Scientist: How does a small protein grip a surface that mixes acidic side chains with greasy and aromatic ones? That is the problem at this largely helical site on a DUF6912 family protein from Gleimia hominis.

The target sequence is: MRVFLPITAQELQLSTPPQREYYAPKADATGAADQEIAEYEATMEACLASLELIRDRGDFTRRCVLAVDLPNQGPIQWSDVVAILIDDPHVSSLVNAACQAQTQDAADKAVAALYNHLPLWYDISERERLIYQVGADL

The starting minibinder, 75 residues long, is: SKRPRFTMSPGERLLGRIFFVVPTEVARRRAAGEDVSLDEELELLKEALRENFDELKEYFTEDELFERAEEYVYQ

Here is the predicted structure of the unmutated complex.
Amino acid sequence: MRVFLPITAQELQLSTPPQREYYAPKADATGAADQEIAEYEATMEACLASLELIRDRGDFTRRCVLAVDLPNQGPIQWSDVVAILIDDPHVSSLVNAACQAQTQDAADKAVAALYNHLPLWYDISERERLIYQVGADL
Amino acid sequence: SKRPRFTMSPGERLLGRIFFVVPTEVARRRAAGEDVSLDEELELLKEALRENFDELKEYFTEDELFERAEEYVYQ
Repeated sequence: MRVFLPITAQELQLSTPPQREYYAPKADATGAADQEIAEYEATMEACLASLELIRDRGDFTRRCVLAVDLPNQGPIQWSDVVAILIDDPHVSSLVNAACQAQTQDAADKAVAALYNHLPLWYDISERERLIYQVGADL
Repeated sequence: SKRPRFTMSPGERLLGRIFFVVPTEVARRRAAGEDVSLDEELELLKEALRENFDELKEYFTEDELFERAEEYVYQ
């Protein structure tokens, strides 16, 4: 079963993925198009959670989500990860505005500005390259 | 001490879904070799927005929705 695990871009360098709440596509999806929408919506929920993580940790302002094929047992390993979804660098200013919001109205406006900015899909084989890029941007 | 929550309204969620579904389908048709013009993509977005306007009108005017579709297609 594929799920979407919220992380921060800095967490890409960890020896194992963070073990935390993840978001599954709705089980009632039928057909390929309905499944794709369900995965999109789970990804967007994970993006909101990644935004919370970035603010809470003071981490780099690019939302990051792992697409994971869940193991039958045990913790999620990097070998279970299919893809890394990470914001285009140009979205970083919008993410920062959300993290800096001090009123609910400002937070609502900042989140609304992200409505059509889905993070970019990278195959897991690109993990080391993405770690390097994030490190260079710090 | 009370931090703002990060949420999306039902209107923003529906808008985001429309701007995922329609462009994704257009991209597939183009990748399959179909000649889907920008004007045709815009009309597909507007049609999807009209079909959902009963829900979207609580959050957006029709003019605001169509402006977003034009900005998406022609930017």

Colleague: It has to satisfy charges while covering nonpolar patches. All structures here are computed, and each substitution's effect is inferred from a predicted interface, not measured.

Scientist: The first variant carries R17Q and R28Y, both in the binder's first helix. What happens?

Colleague: Computed binding goes down. Arg17 lies against target Ile37 and forms a salt bridge with Glu41, whereas glutamine keeps only a hydrogen bond to Glu41. Tyr28 finds no stable partner to replace Arg28's salt bridge with target Glu36. This acidic stretch probably prefers positive charge.

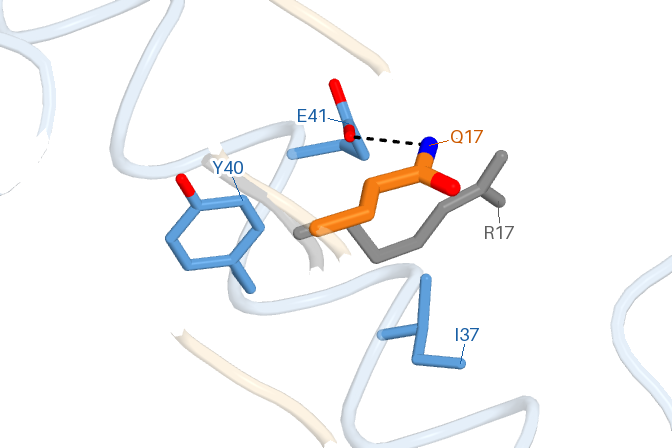
R17Q near target Ile37, Tyr40 and Glu41, with the old side chain gray, the new one orange and target residues blue. Here and below, any dashes link polar atoms that lie close in one sampled model; some don't hold up in repeat predictions, and the text doesn't count them.

Scientist: What about F20H with T24I, in the same helix?

Colleague: They are predicted to diminish binding sharply. Phe20 covers target Glu36, Tyr40 and Leu118, but the smaller, more polar histidine keeps only Tyr40. Ile24 sits closer against Glu36 than threonine does, yet the binder loses Arg28's salt bridge and Phe19's contact with target Tyr115.

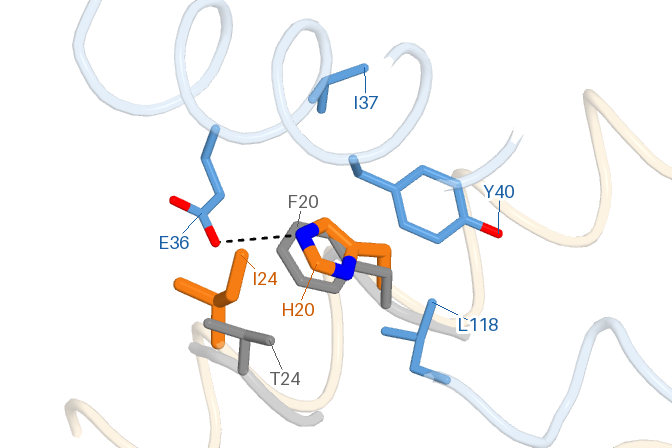
F20H and T24I with target Glu36, Ile37, Tyr40 and Leu118.

Scientist: And R3K in the N-terminal loop, with E12R in the first helix?

Colleague: That pair is predicted to be very harmful. Like arginine, Lys3 lies against target Arg55 and pairs with Asp56, while position 12 still touches target Ala112. Phe19 loses Tyr115, but the contacts hardly explain so large a drop.

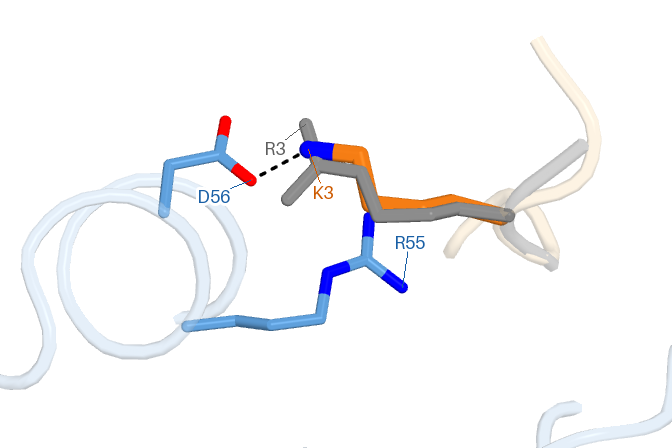
R3K with target Arg55 and Asp56.

Scientist: How do G16K and V21T fare in the first helix?

Colleague: They are predicted to diminish binding. Gly16's backbone hydrogen bond to target Tyr40 gives way to a lysine resting on Tyr40 and Tyr115, while Thr21 keeps valine's contact with Ile37. Neighbors rearrange, with Phe19 leaving Tyr115 and Phe20 exchanging target Leu118 for Ile37. Glycine may allow a close approach that a long side chain obstructs.

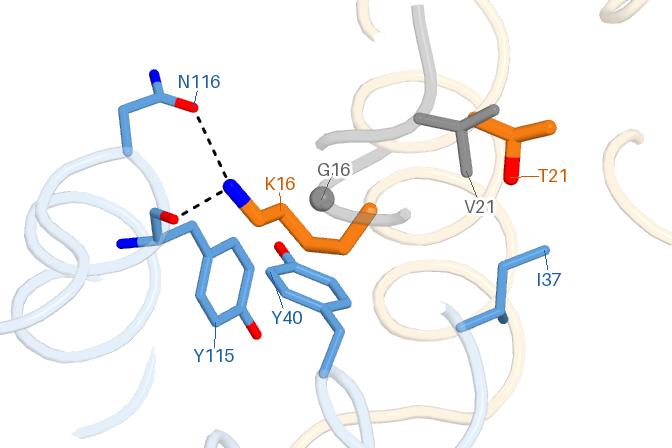
G16K and V21T with target Ile37, Tyr40, Tyr115 and Asn116.

Scientist: Suppose two charges are reversed, with R3E and R13E?

Colleague: The change is predicted to be harmless. Glu3 now pairs with target Arg55 and sits near the like charge of Asp56, the reverse of arginine's situation. In the first helix, Glu13 gives up Arg13's salt bridge to target Glu45. That bridge seems dispensable, unless other changes compensate.

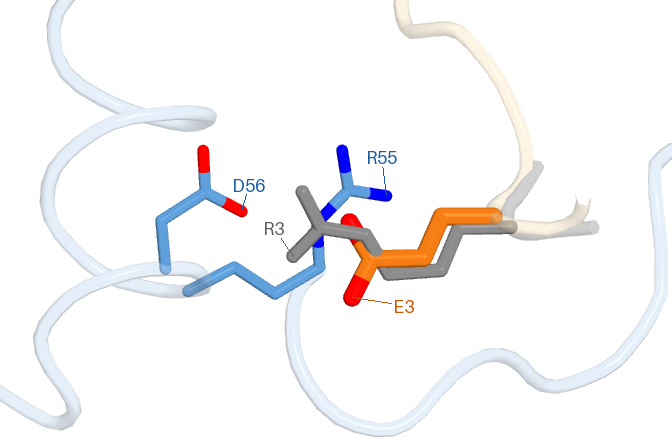
R3E with target Arg55 and Asp56.

Scientist: What do P4Y in the loop and F20L in the helix do?

Colleague: Computed binding falls steeply. In the parent sequence, Pro4 nestles against target Gln102, Thr103, Gln104 and Ala107, and its backbone hydrogen-bonds to Arg55. This variant alters both that residue and Phe20, but it cannot be placed reliably on the target, so its contacts are unknown.

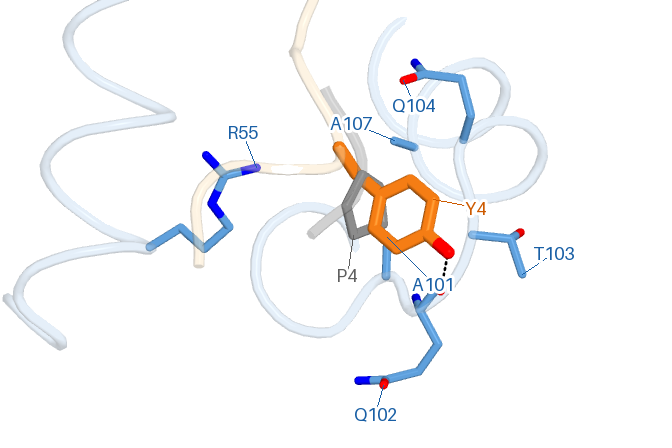
P4Y with target Arg55, Ala101, Gln102, Thr103, Gln104 and Ala107.

Scientist: And P4F, with Y72I in the third helix?

Colleague: They are predicted to be harmful. Phe4 retains proline's contacts and adds target Ala101, while Ile72 settles against target Asn116, which tyrosine only grazes. Added contact doesn't explain a decline, though proline's rigid ring may help shape the loop.

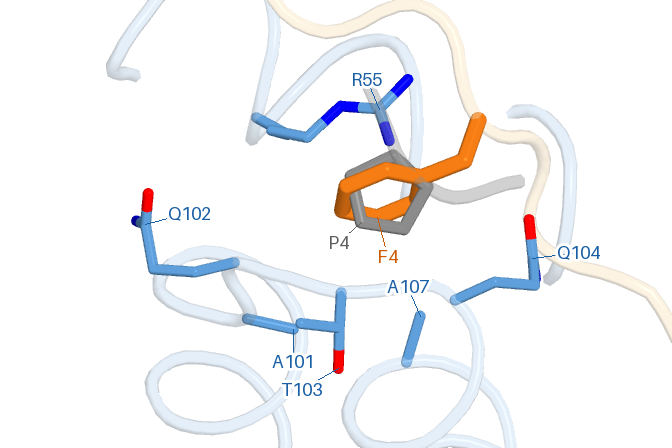
P4F with target Arg55, Ala101, Gln102, Thr103, Gln104 and Ala107.

Scientist: What about E12I, with L38D in the second helix?

Colleague: Together they are predicted to boost binding, and this variant becomes the parent sequence. Ile12 touches target Ala112, as glutamate does, and binder Met8 gains target Val111. A nonpolar side chain plausibly suits alanine better. Position 38 has no lasting target contact either way, but it could still contribute indirectly.

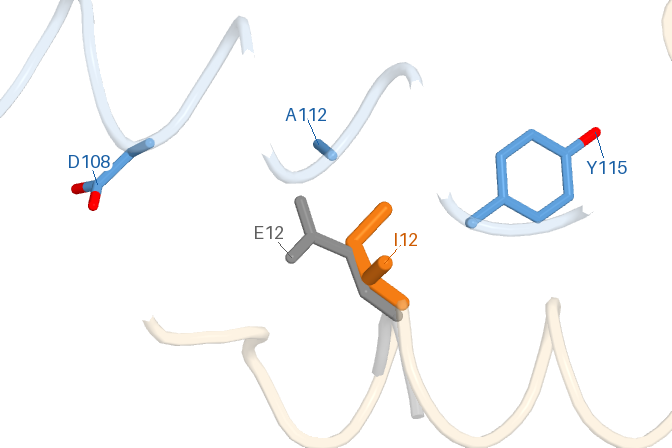
E12I with target Asp108, Ala112 and Tyr115.

Scientist: How about D39E and E67R, in the second and third helices?

Colleague: Computed binding is essentially unchanged. Neither position engages the target before or after, which probably explains the tolerance. The parent sequence stays.

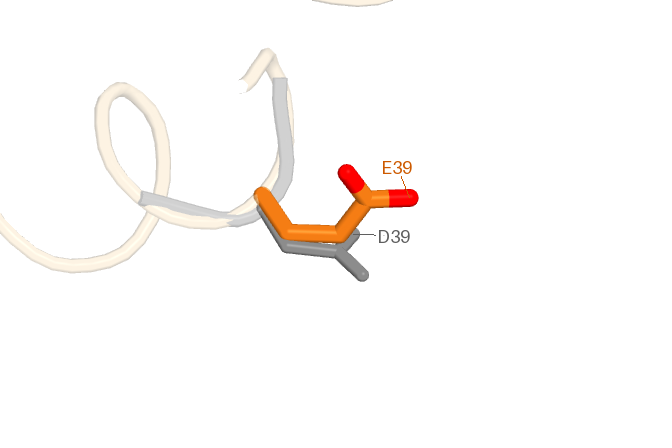
D39E, with no target residue near enough to draw.

Scientist: And R3P in the loop, with T24S in the first helix?

Colleague: These are predicted to be harmless, and neither is kept. Pro3 still rests on target Arg55, shedding both the repulsion from it and the salt bridge to Asp56. Ser24, like threonine, only brushes target Glu36. Position 3 apparently needs no particular charge.

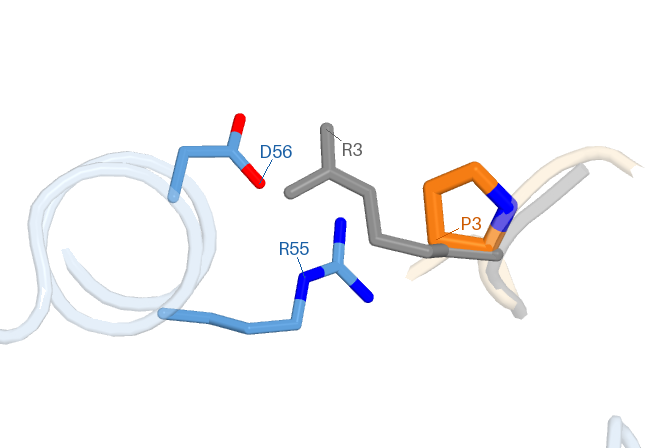
R3P with target Arg55 and Asp56.

Scientist: What comes of P4K, with L15W in the first helix?

Colleague: Computed binding drops a long way. Lys4 keeps the backbone bond to target Arg55 but loses Gln102 and Ala107. Bulky Trp15 meets target Asn116 instead of leucine's partner, Tyr115. Ile12 gains Tyr115, but Phe19 leaves it and Met8 leaves Val111, suggesting a poorer fit in both loop and helix.

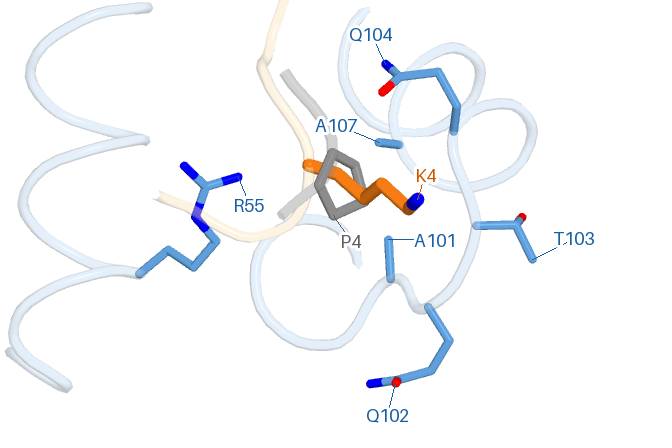
P4K with target Arg55, Ala101, Gln102, Thr103, Gln104 and Ala107.

Scientist: What about M8F, in the loop before the first helix, with F19L?

Colleague: The combination is predicted to be harmful. Methionine touches target Val111 and Tyr115, whereas Phe8 trades Tyr115 for Met44 and Leu48. Leu19 still reaches Tyr115, and Ile12 joins it. The contacts leave the cause unclear.

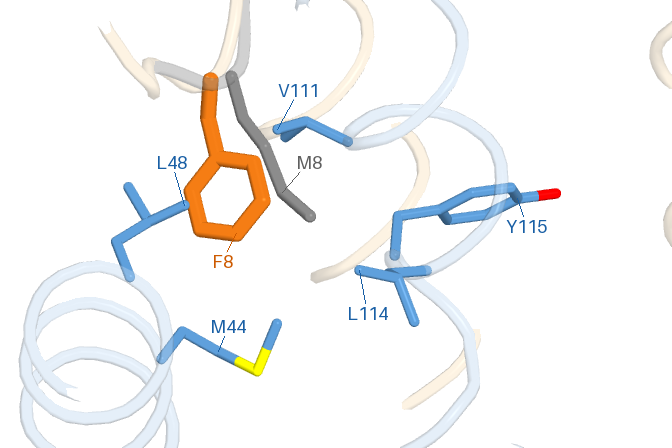
M8F with target Met44, Leu48, Val111, Leu114 and Tyr115.

Scientist: And F19A with R28I?

Colleague: They are predicted to diminish binding greatly. Without the ring, Ala19 only skims target Tyr115 and Asn116, and Ile28 cannot form the salt bridge to Glu36. Binder Val21 also loses Ile37, and Phe6 loses its backbone bond to target Glu52, so the disturbance appears widespread.

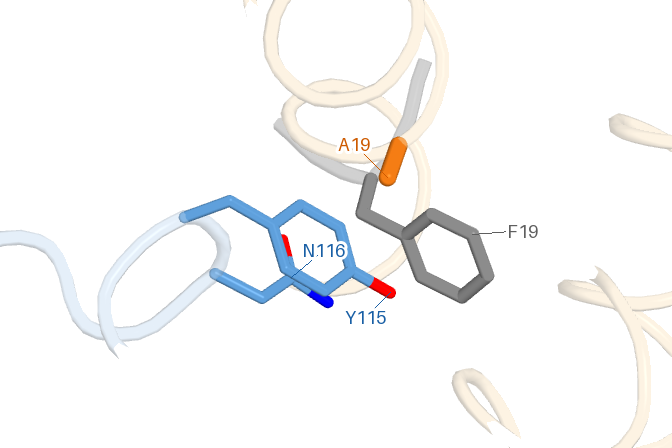
F19A with target Tyr115 and Asn116.

Scientist: How does I12E do alongside F19L?

Colleague: Computed binding goes down. Glu12 keeps target Ala112 and adds Tyr115, but Leu19 slips off Tyr115 and just grazes Asn116. Met8 loses Val111, and Phe6 its bond to Glu52. This fits a nonpolar preference at position 12, although F19L could equally be responsible.

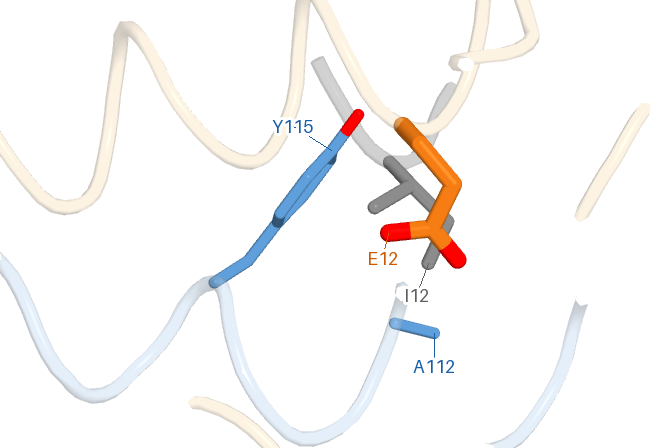
I12E with target Ala112 and Tyr115.

Scientist: What about F6V in the loop, with F19I?

Colleague: That is predicted to be severely harmful. Phe6 fits among target Leu51, Glu52, Arg55, Ala98, Ala107 and Val111. Valine picks up Leu48 but loses both alanines and the backbone bond to Glu52, so it is probably too short for this pocket. Ile19 and Leu15 both lose their hold on Tyr115.

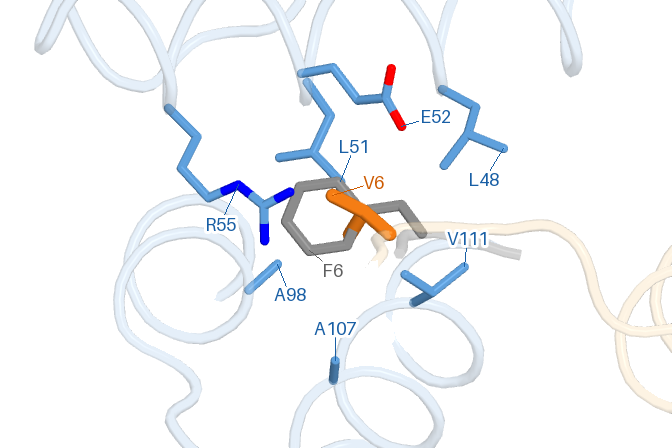
F6V with target Leu48, Leu51, Glu52, Arg55, Ala98, Ala107 and Val111.

Scientist: And M8A, with P23R in the first helix?

Colleague: The pair is predicted to be helpful and becomes the parent sequence. Ala8 keeps target Tyr115 but not Val111. Arg23 reaches target Leu118, where proline has no stable contact, and removing proline may also steady the helix. Binder Tyr72 gains Asn116, and Ile12 gains Tyr115 as Leu15 and Phe19 leave it, so Phe19's contact there seems not to be essential. Neither substitution can take sole credit.

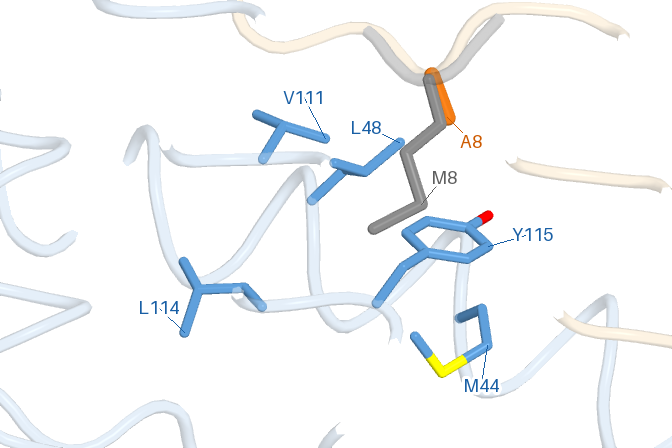
M8A with target Met44, Leu48, Val111, Leu114 and Tyr115.

Scientist: Which design comes out best overall?

Colleague: That last variant, which carries M8A, E12I, P23R and L38D. Its interface is confidently modelled, and its predicted binding exceeds the starting design's.

Its sequence is: SKRPRFTASPGIRLLGRIFFVVRTEVARRRAAGEDVSDDEELELLKEALRENFDELKEYFTEDELFERAEEYVYQ

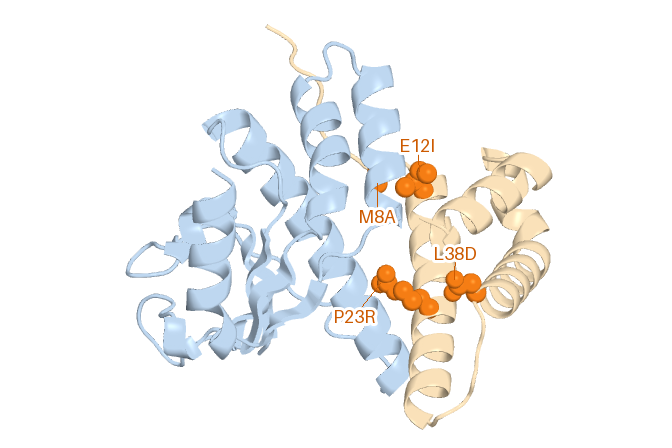
The final complex, with the target pale blue, the binder pale orange and side chains that differ from the start as orange spheres.

Scientist: So what does this target want from a binder?

Colleague: Substitutions come in pairs, so individual preferences are inferences. In the binder's loop, the predictions favor Pro4 against the target's Gln102 to Ala107 stretch and a large aromatic at position 6, in the pocket by Leu51. Along the first helix, they favor nonpolar Ile12 over target Ala112 and Tyr115, glycine at 16 beside Tyr40, and Phe20 across Ile37 and Tyr40. Arg17 and Arg28 suit the target's acidic Glu41 and Glu36, and small Ala8 works well together with Arg23.

Binder positions 3, 13, 39 and 67 look tolerant. The predictions argue against replacing Pro4, adding bulk at 8, 15 or 16, shrinking the phenylalanines at 6, 19 or 20, and removing the positive charges at 17 and 28.